# Substitutions in a minibinder against the DHX37 helicase

The target was the helicase ATP-binding domain of human DHX37, a probable ATP-dependent RNA helicase. The site was a mostly helical surface, with aliphatic and aromatic side chains lying among polar and charged ones.

Target sequence: MEAVAEHPIVIVCGETGSGKTTQVPQFLYEAGFSSEDSIIGVTEPRRVAAVAMSQRVAKEMNLSQRVVSYQIRYEGNVTEETRIKFMTDGVLLKEIQKDFLLLRYKVVIIDEAHERSVYTDILIGLLSRIVTLRAKRNLPLKLLIMSATLRVEDFTQNPRLFAKPPPV

Starting sequence of the 65-residue minibinder: QSQAIILLNILLELLANEKDERRRQKRLRIIMDAIRDSKLSRREKREYRREAREIVREARRRDRQ

Predicted structure:
């Protein structure tokens, strides 16, 4: 968690089943990354995962789904109390079209980056640029990329995606 | 509007940098959807669609060399 506090873009590596999908949003919430009018967003490549993870995290934190919510195409339970929002990557792309800087978010997590979903690479490219623009406006956004792959170096050393390799 | 233009220009840049044809086609589809859903004029949408397709054609020509 120290790397998250010190860097705008962080890679989180862990095998499937390591608990990163459920635990990382909880740690960020407890560290205060959603204590104001800004939220933690988590993308999942599949609708079922977005719904299931919102339910599991809400249960583990003993919080209502009014606080730990999901949004998928045409369906969601997001409220004004939402602090952790699970969504499909396509939903986040649509939100970027409406608010390019994603000002409602303090942290965005791209989960399952190793699956290379239709939207994953595009979102990472967009978010890395959005993070820079928000830093220039003194409205920082943190980007976490969660992946199970051991080939993180091929990902982090791509200068077209990142001008500066993020810490792993 | 200006946010839409900024977004689309970045998407075209990402498309131009993609070396894998299969990913390139996926990115092209996403770009075409973003153009369709934008508030740009009919003329502006045509211009962006044309540029996206030209980027793919150029990339395919390079792949053959």
């Amino acid at each position: 968690m120290e790397a998250v506090a010190e860097h705008p873009i962080v890679i989180v590596c862990g095998e499937t089943g390591s608990g990163k999908t459920t635990q990382v949003p909880q740690f960020l919430y407890e560290a205060g990354f959603s204590s104001e009018d800004s939220i933690i967003g988590v993308t999942e490549p599949r609708r079922v995962a977005a719904v299931a993870m919102s339910q599991r995290v809400a249960k583990e934190m003993n919080l209502s789904q009014r606080v730990v919510s999901y949004q998928i195409r045409y369906e969601g339970n997001v409220t004004e109390e939402t602090r952790i929002k699970f969504m499909t990557d396509g939903v986040l792309l649509k939100e970027i079209q409406k608010d390019f800087l994603l000002l409602r978010y303090k942290v965005v997590i791209i989960d399952e980056a190793h699956e290379r979903s239709v939207y994953t690479d595009i979102l990472i490219g967009l978010l890395s640029r959005i993070v820079t623009l928000r830093a220039k406006r003194n409205l920082p956004l943190k980007l976490l990329i969660m992946s199970a792959t051991l080939r993180v170096e091929d990902f982090t050393q791509n200068p077209r995606l990142f001008a500066k390799p993020p810490p792993v | 509007q200006s946010q839409a233009i900024i977004l689309l220009n970045i998407l075209l840049e990402l498309l131009a940098n993609e070396k894998d044809e299969r990913r390139r086609q996926k990115r092209l589809r996403i770009i075409m959807d973003a153009i369709r859903d934008s508030k740009l004029s009919r003329r502006e949408k045509r211009e962006y669609r044309r540029e996206a397709r030209e980027i793919v054609r150029e990339a395919r020509r390079r792949d053959r060399q």

All structures and binding changes here were computed by a predictive model rather than measured. Each round applied substitutions to the working design, the best binder found up to then.

## Round 1: Lys26Tyr

Predicted affinity after Lys26Tyr stood below that of the starting design. The substitution put an aromatic ring in place of a flexible cation in the binder's second helix. Neither version could be placed reliably on the target, so contacts offered no explanation. Lys26 stayed.

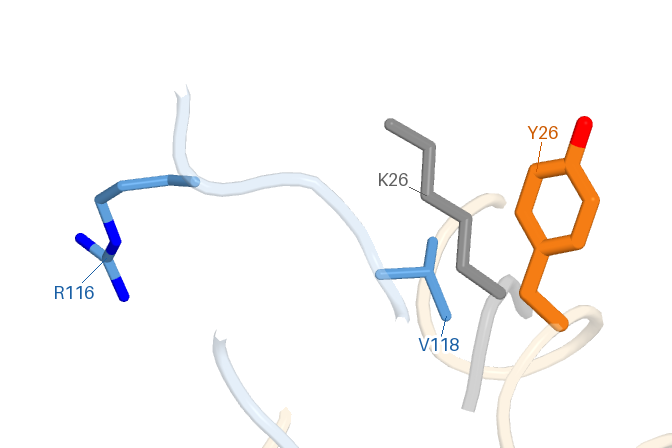
Lys26Tyr, with the old side chain in gray, the new one in orange, and target Arg116 and Val118 in blue. Each close-up shows one of several predicted models, with close polar atoms joined by dashes; the discussion ignores those that don't recur across predictions.

## Round 2: Asp37Tyr

The sequence containing Asp37Tyr was predicted to bind more loosely. It lost a negative charge farther along the second helix, but its placement remained too uncertain to show why that might matter. Asp37 was retained.

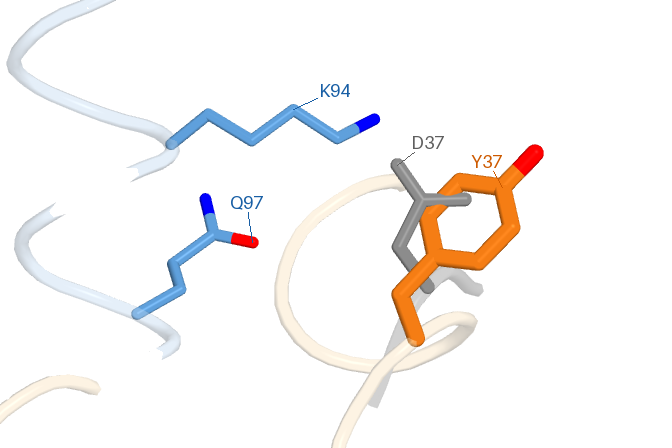
Asp37Tyr with target Lys94 and Gln97.

## Round 3: Ala34Val

The model indicated that Ala34Val slightly strengthened the interface. The binder now took up a defined position, with Val34 of its second helix against target Gln97. The branched side chain may have supplied surface that alanine's methyl group could not. Val34 entered the working design.

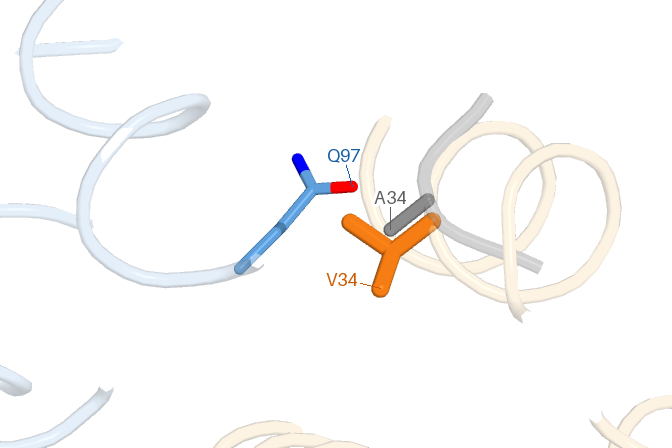
Ala34Val with target Gln97.

## Round 4: Gln3Ser

Following Gln3Ser, the complex showed essentially unchanged computed binding. Gln3, near the start of the first helix, had rested on target Phe100 and hydrogen-bonded to its backbone. With the shorter serine, the binder's placement became uncertain again, and the substitution was not kept.

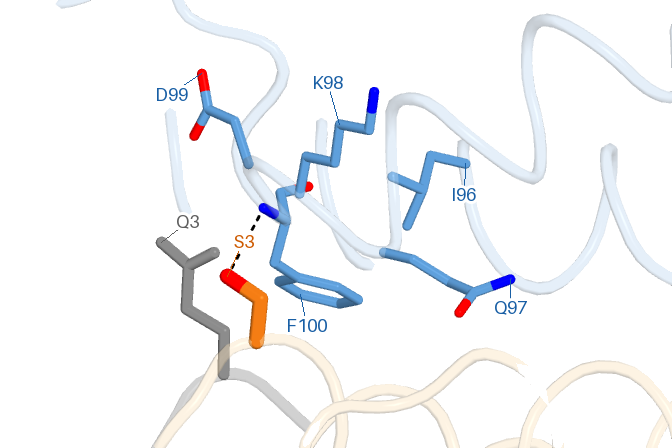
Gln3Ser with target residues Ile96 through Phe100.

## Round 5: Glu18Gln

Modelled affinity after Glu18Gln stood about level with that of the working design. Glu18, in the loop between the binder's helices, had no lasting target partner, and the neutral amide variant could not be positioned with confidence. Glu18 remained.

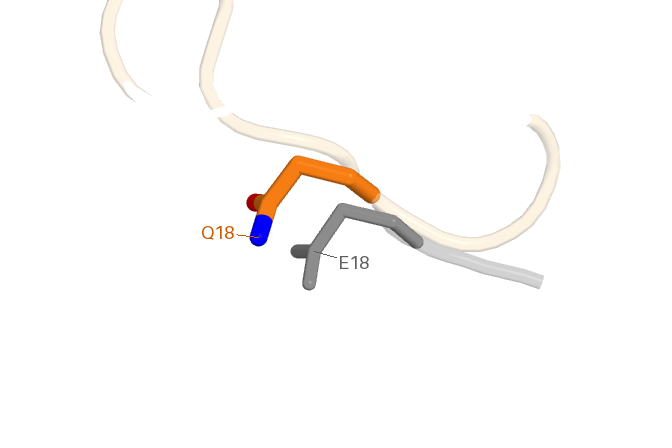
Glu18Gln, with no target residue near enough to be drawn.

## Round 6: Gln3Asp

The sequence containing Gln3Asp was predicted to bind far more tightly. Asp3 still lay against target Phe100, though without glutamine's backbone hydrogen bond. Elsewhere, binder Arg23 replaced binder Ile30 against target Val118.

These shifts did not readily explain so large a gain. A negative charge near a helix's N-terminus can stabilize it, which might be why aspartate helped where neutral serine had not. Asp3 was carried forward.

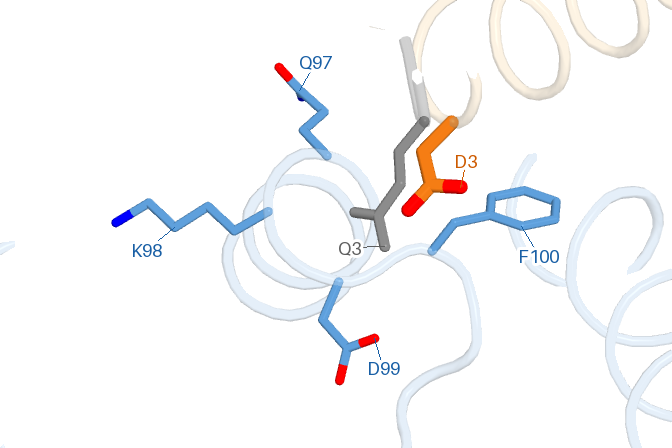
Gln3Asp with target Gln97, Lys98, Asp99 and Phe100.

## Round 7: Asn17Asp/Ile30Leu

According to the model, Asn17Asp/Ile30Leu greatly weakened the interface. Asn17, at the end of the first helix, had touched and hydrogen-bonded to target Arg160, while Ile30 in the second helix had packed against target Tyr119 and Ile122. Afterward the binder had no dependable placement. Leucine's different branching may have fitted that hydrophobic patch poorly, but neither substitution was tested alone. Both were dropped.

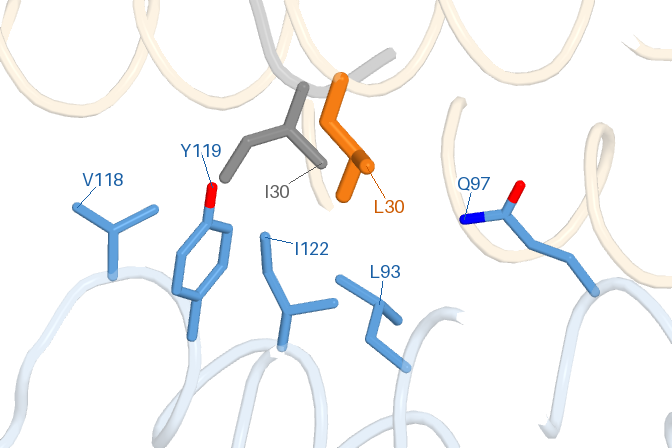
Ile30Leu with target Leu93, Gln97, Val118, Tyr119 and Ile122.

## Round 8: Asn17Ala/Lys26Glu

Following Asn17Ala/Lys26Glu, the complex showed impaired binding in the prediction. Ala17 still touched target Arg160 but lost the hydrogen bond. Glu26 kept lysine's contact with target Val118 and gave up the one with Tyr119.

Binder Arg23 moved from target Val118 to Arg116, and salt bridges formed from binder Glu18 to target Arg160 and from binder Arg27 to target Asp121. The new charge pairs apparently did not offset the losses, and the working design stayed as it was.

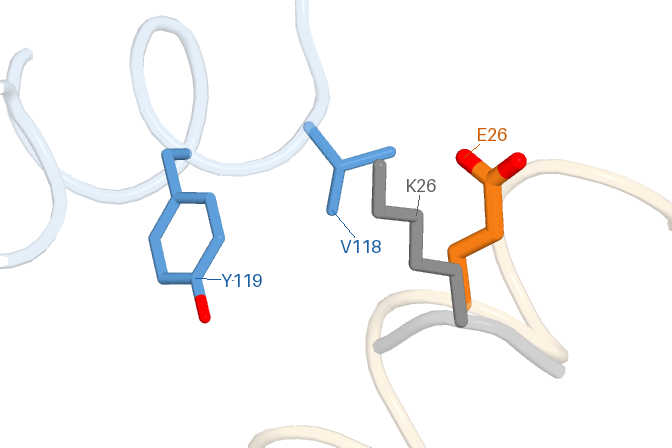
Lys26Glu with target Val118 and Tyr119.

## Round 9: Asn17Ala/Arg27Met

Predicted affinity after Asn17Ala/Arg27Met stood above that of the working design. Ala17 no longer held target Arg160. In the second helix, Arg27 had touched target Ile122, whereas Met27 reached both Val118 and Ile122. Binder Leu14 also settled against target Ile122.

A flexible, uncharged side chain plausibly suited this aliphatic patch better than arginine did, although the gain could be assigned only to the pair. Both substitutions joined the working design.

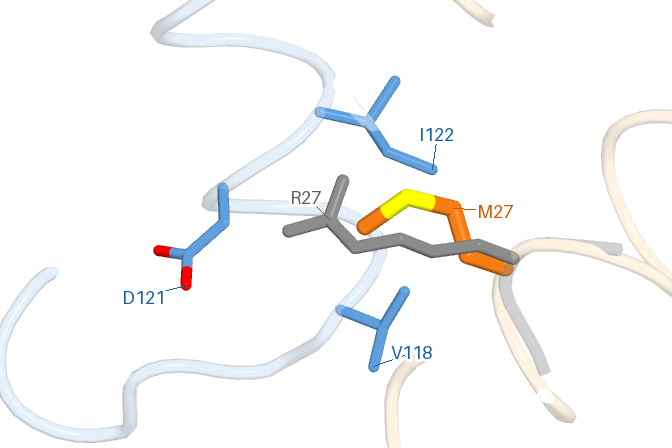
Arg27Met with target Val118, Asp121 and Ile122.

## Round 10: Ile6Met

The sequence containing Ile6Met was expected to bind about as tightly as before. Both side chains reached from the first helix to target Phe100, suggesting that the ring accepted either hydrophobic shape. Binder Leu7 gained a contact with target Ile96, to no evident benefit. Ile6 stayed.

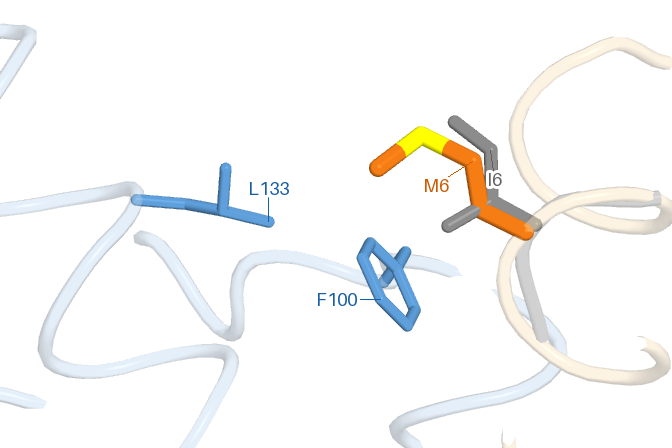
Ile6Met with target Phe100 and Leu133.

## Round 11: Leu14Met

In the model, Leu14Met weakened the interface. Leu14, in the first helix, had covered target Ile122 and Gly125, whereas methionine lay on Gly125 and Leu126. Binder Leu11 lost target Leu126, binder Glu13 lost its salt bridge to target Arg129, and binder Leu7 traded target Phe100 for Ile96. Binder Asp3 gained a hydrogen bond to the backbone of target Phe100 but approached the like charge of target Asp99.

The longer side chain seemed to have disturbed the fit along the helix. Leu14 was retained.

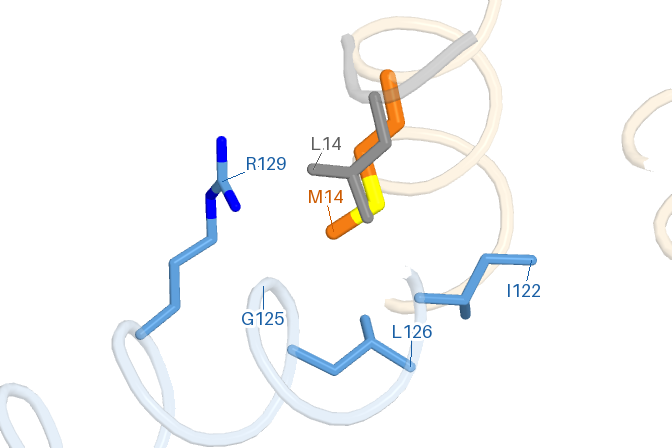
Leu14Met with target Ile122, Gly125, Leu126 and Arg129.

## Round 12: Ile6Met/Lys19Pro

Following Ile6Met/Lys19Pro, predicted binding was about unchanged. Met6 again preserved the contact with target Phe100, and binder Leu7 again reached target Ile96. In the loop, Pro19 touched target Arg160, where lysine had made no persistent contact. The added contacts brought no clear advantage, and neither substitution was adopted.

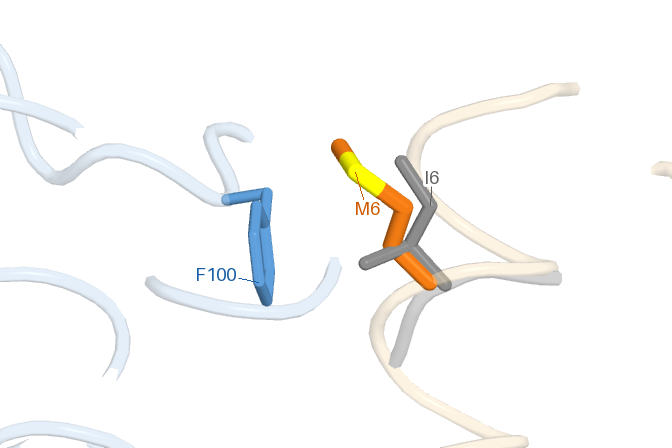
Ile6Met with target Phe100.

## Round 13: Leu14Tyr/Val34His

Computed affinity after Leu14Tyr/Val34His stood slightly below that of the working design. Tyr14 kept leucine's contacts with target Ile122 and Gly125. His34 extended beyond valine's partner, target Gln97, to Leu93 and Lys94, and hydrogen bonds formed with Gln97.

However, binder Leu11 lost target Leu126, and binder Leu7 moved from target Phe100 to Leu93. Binder Asp3 shifted as in round 11, while binder Arg23 drew away from the like charge of target Arg116. The bulkier rings may have cost packing along the first helix, though their effects could not be separated. Both were discarded.

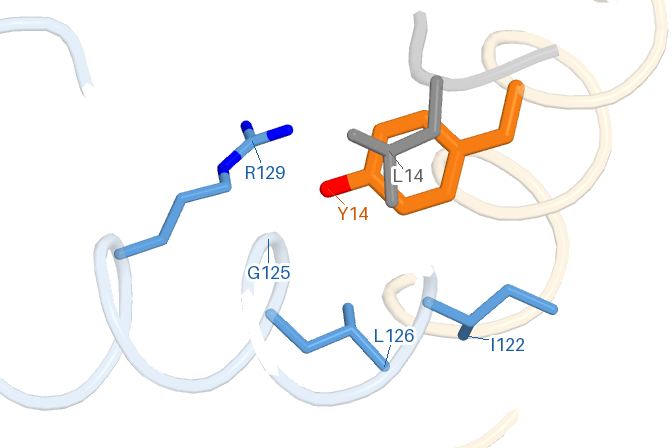
Leu14Tyr with target Ile122, Gly125, Leu126 and Arg129.

## Round 14: Leu8Ile/Lys26Glu

The sequence containing Leu8Ile/Lys26Glu bound with roughly unchanged tightness in the model. Position 8 in the first helix made no stable target contact with either side chain. Glu26 touched target Val118 as lysine had, and binder Leu7 picked up target Ile96. The charge reversal appeared tolerable here, which cautioned against blaming it alone for round 8. Neither substitution was kept.

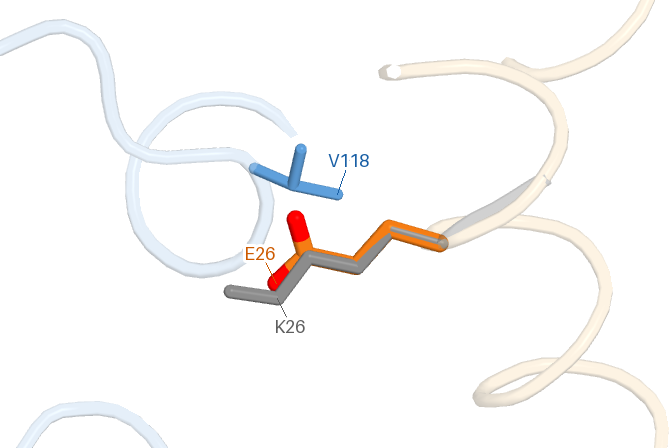
Lys26Glu with target Val118.

## The final design: Gln3Asp/Asn17Ala/Arg27Met/Ala34Val

The working design from round 9 was the best overall. Its predicted binding was far better than that of the start, and its interface was modelled with moderate confidence.

Final sequence: QSDAIILLNILLELLAAEKDERRRQKMLRIIMDVIRDSKLSRREKREYRREAREIVREARRRDRQ

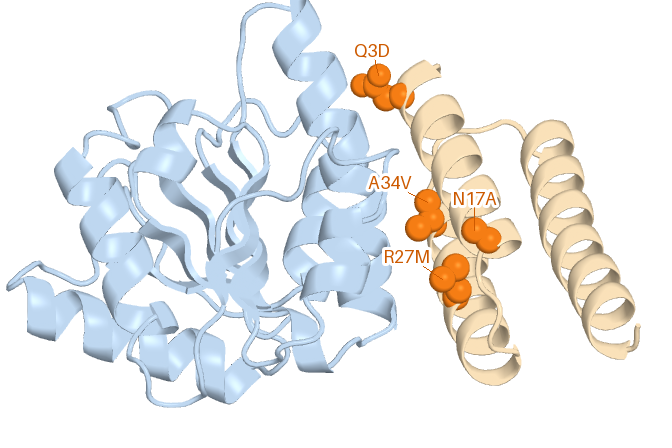
The final complex, with the target in pale blue, the binder in pale orange, and side chains that differ from the start as orange spheres.

## What this target wants from a binder

The predictions favored two helices presenting aliphatic faces. On the first, binder Ile6, Leu7, Ile10 and Leu11 together covered target Phe100 and Leu126, while binder Leu14 sat over target Ile122 and Gly125. Position 6 accepted isoleucine or methionine, but position 14 preferred leucine. On the second helix, binder Met27 and Ile30 covered target Val118, Tyr119 and Ile122, and valine at position 34 was slightly preferred to alanine beside target Gln97.

Charged residues bordered this core. Aspartate at binder position 3, beside target Phe100, gave the largest predicted gain from a single substitution. Binder Glu13, Arg23 and Asp37 formed salt bridges with target Arg129, Asp121 and Lys94, respectively.

The predictions disfavored tyrosine at binder position 26 or 37 and methionine at 14. Among the pairs, they went strongly against Asn17Asp/Ile30Leu, plainly against Asn17Ala/Lys26Glu and slightly against Leu14Tyr/Val34His. Overall, they favored preserving the hydrophobic fit over adding polar contacts at its expense.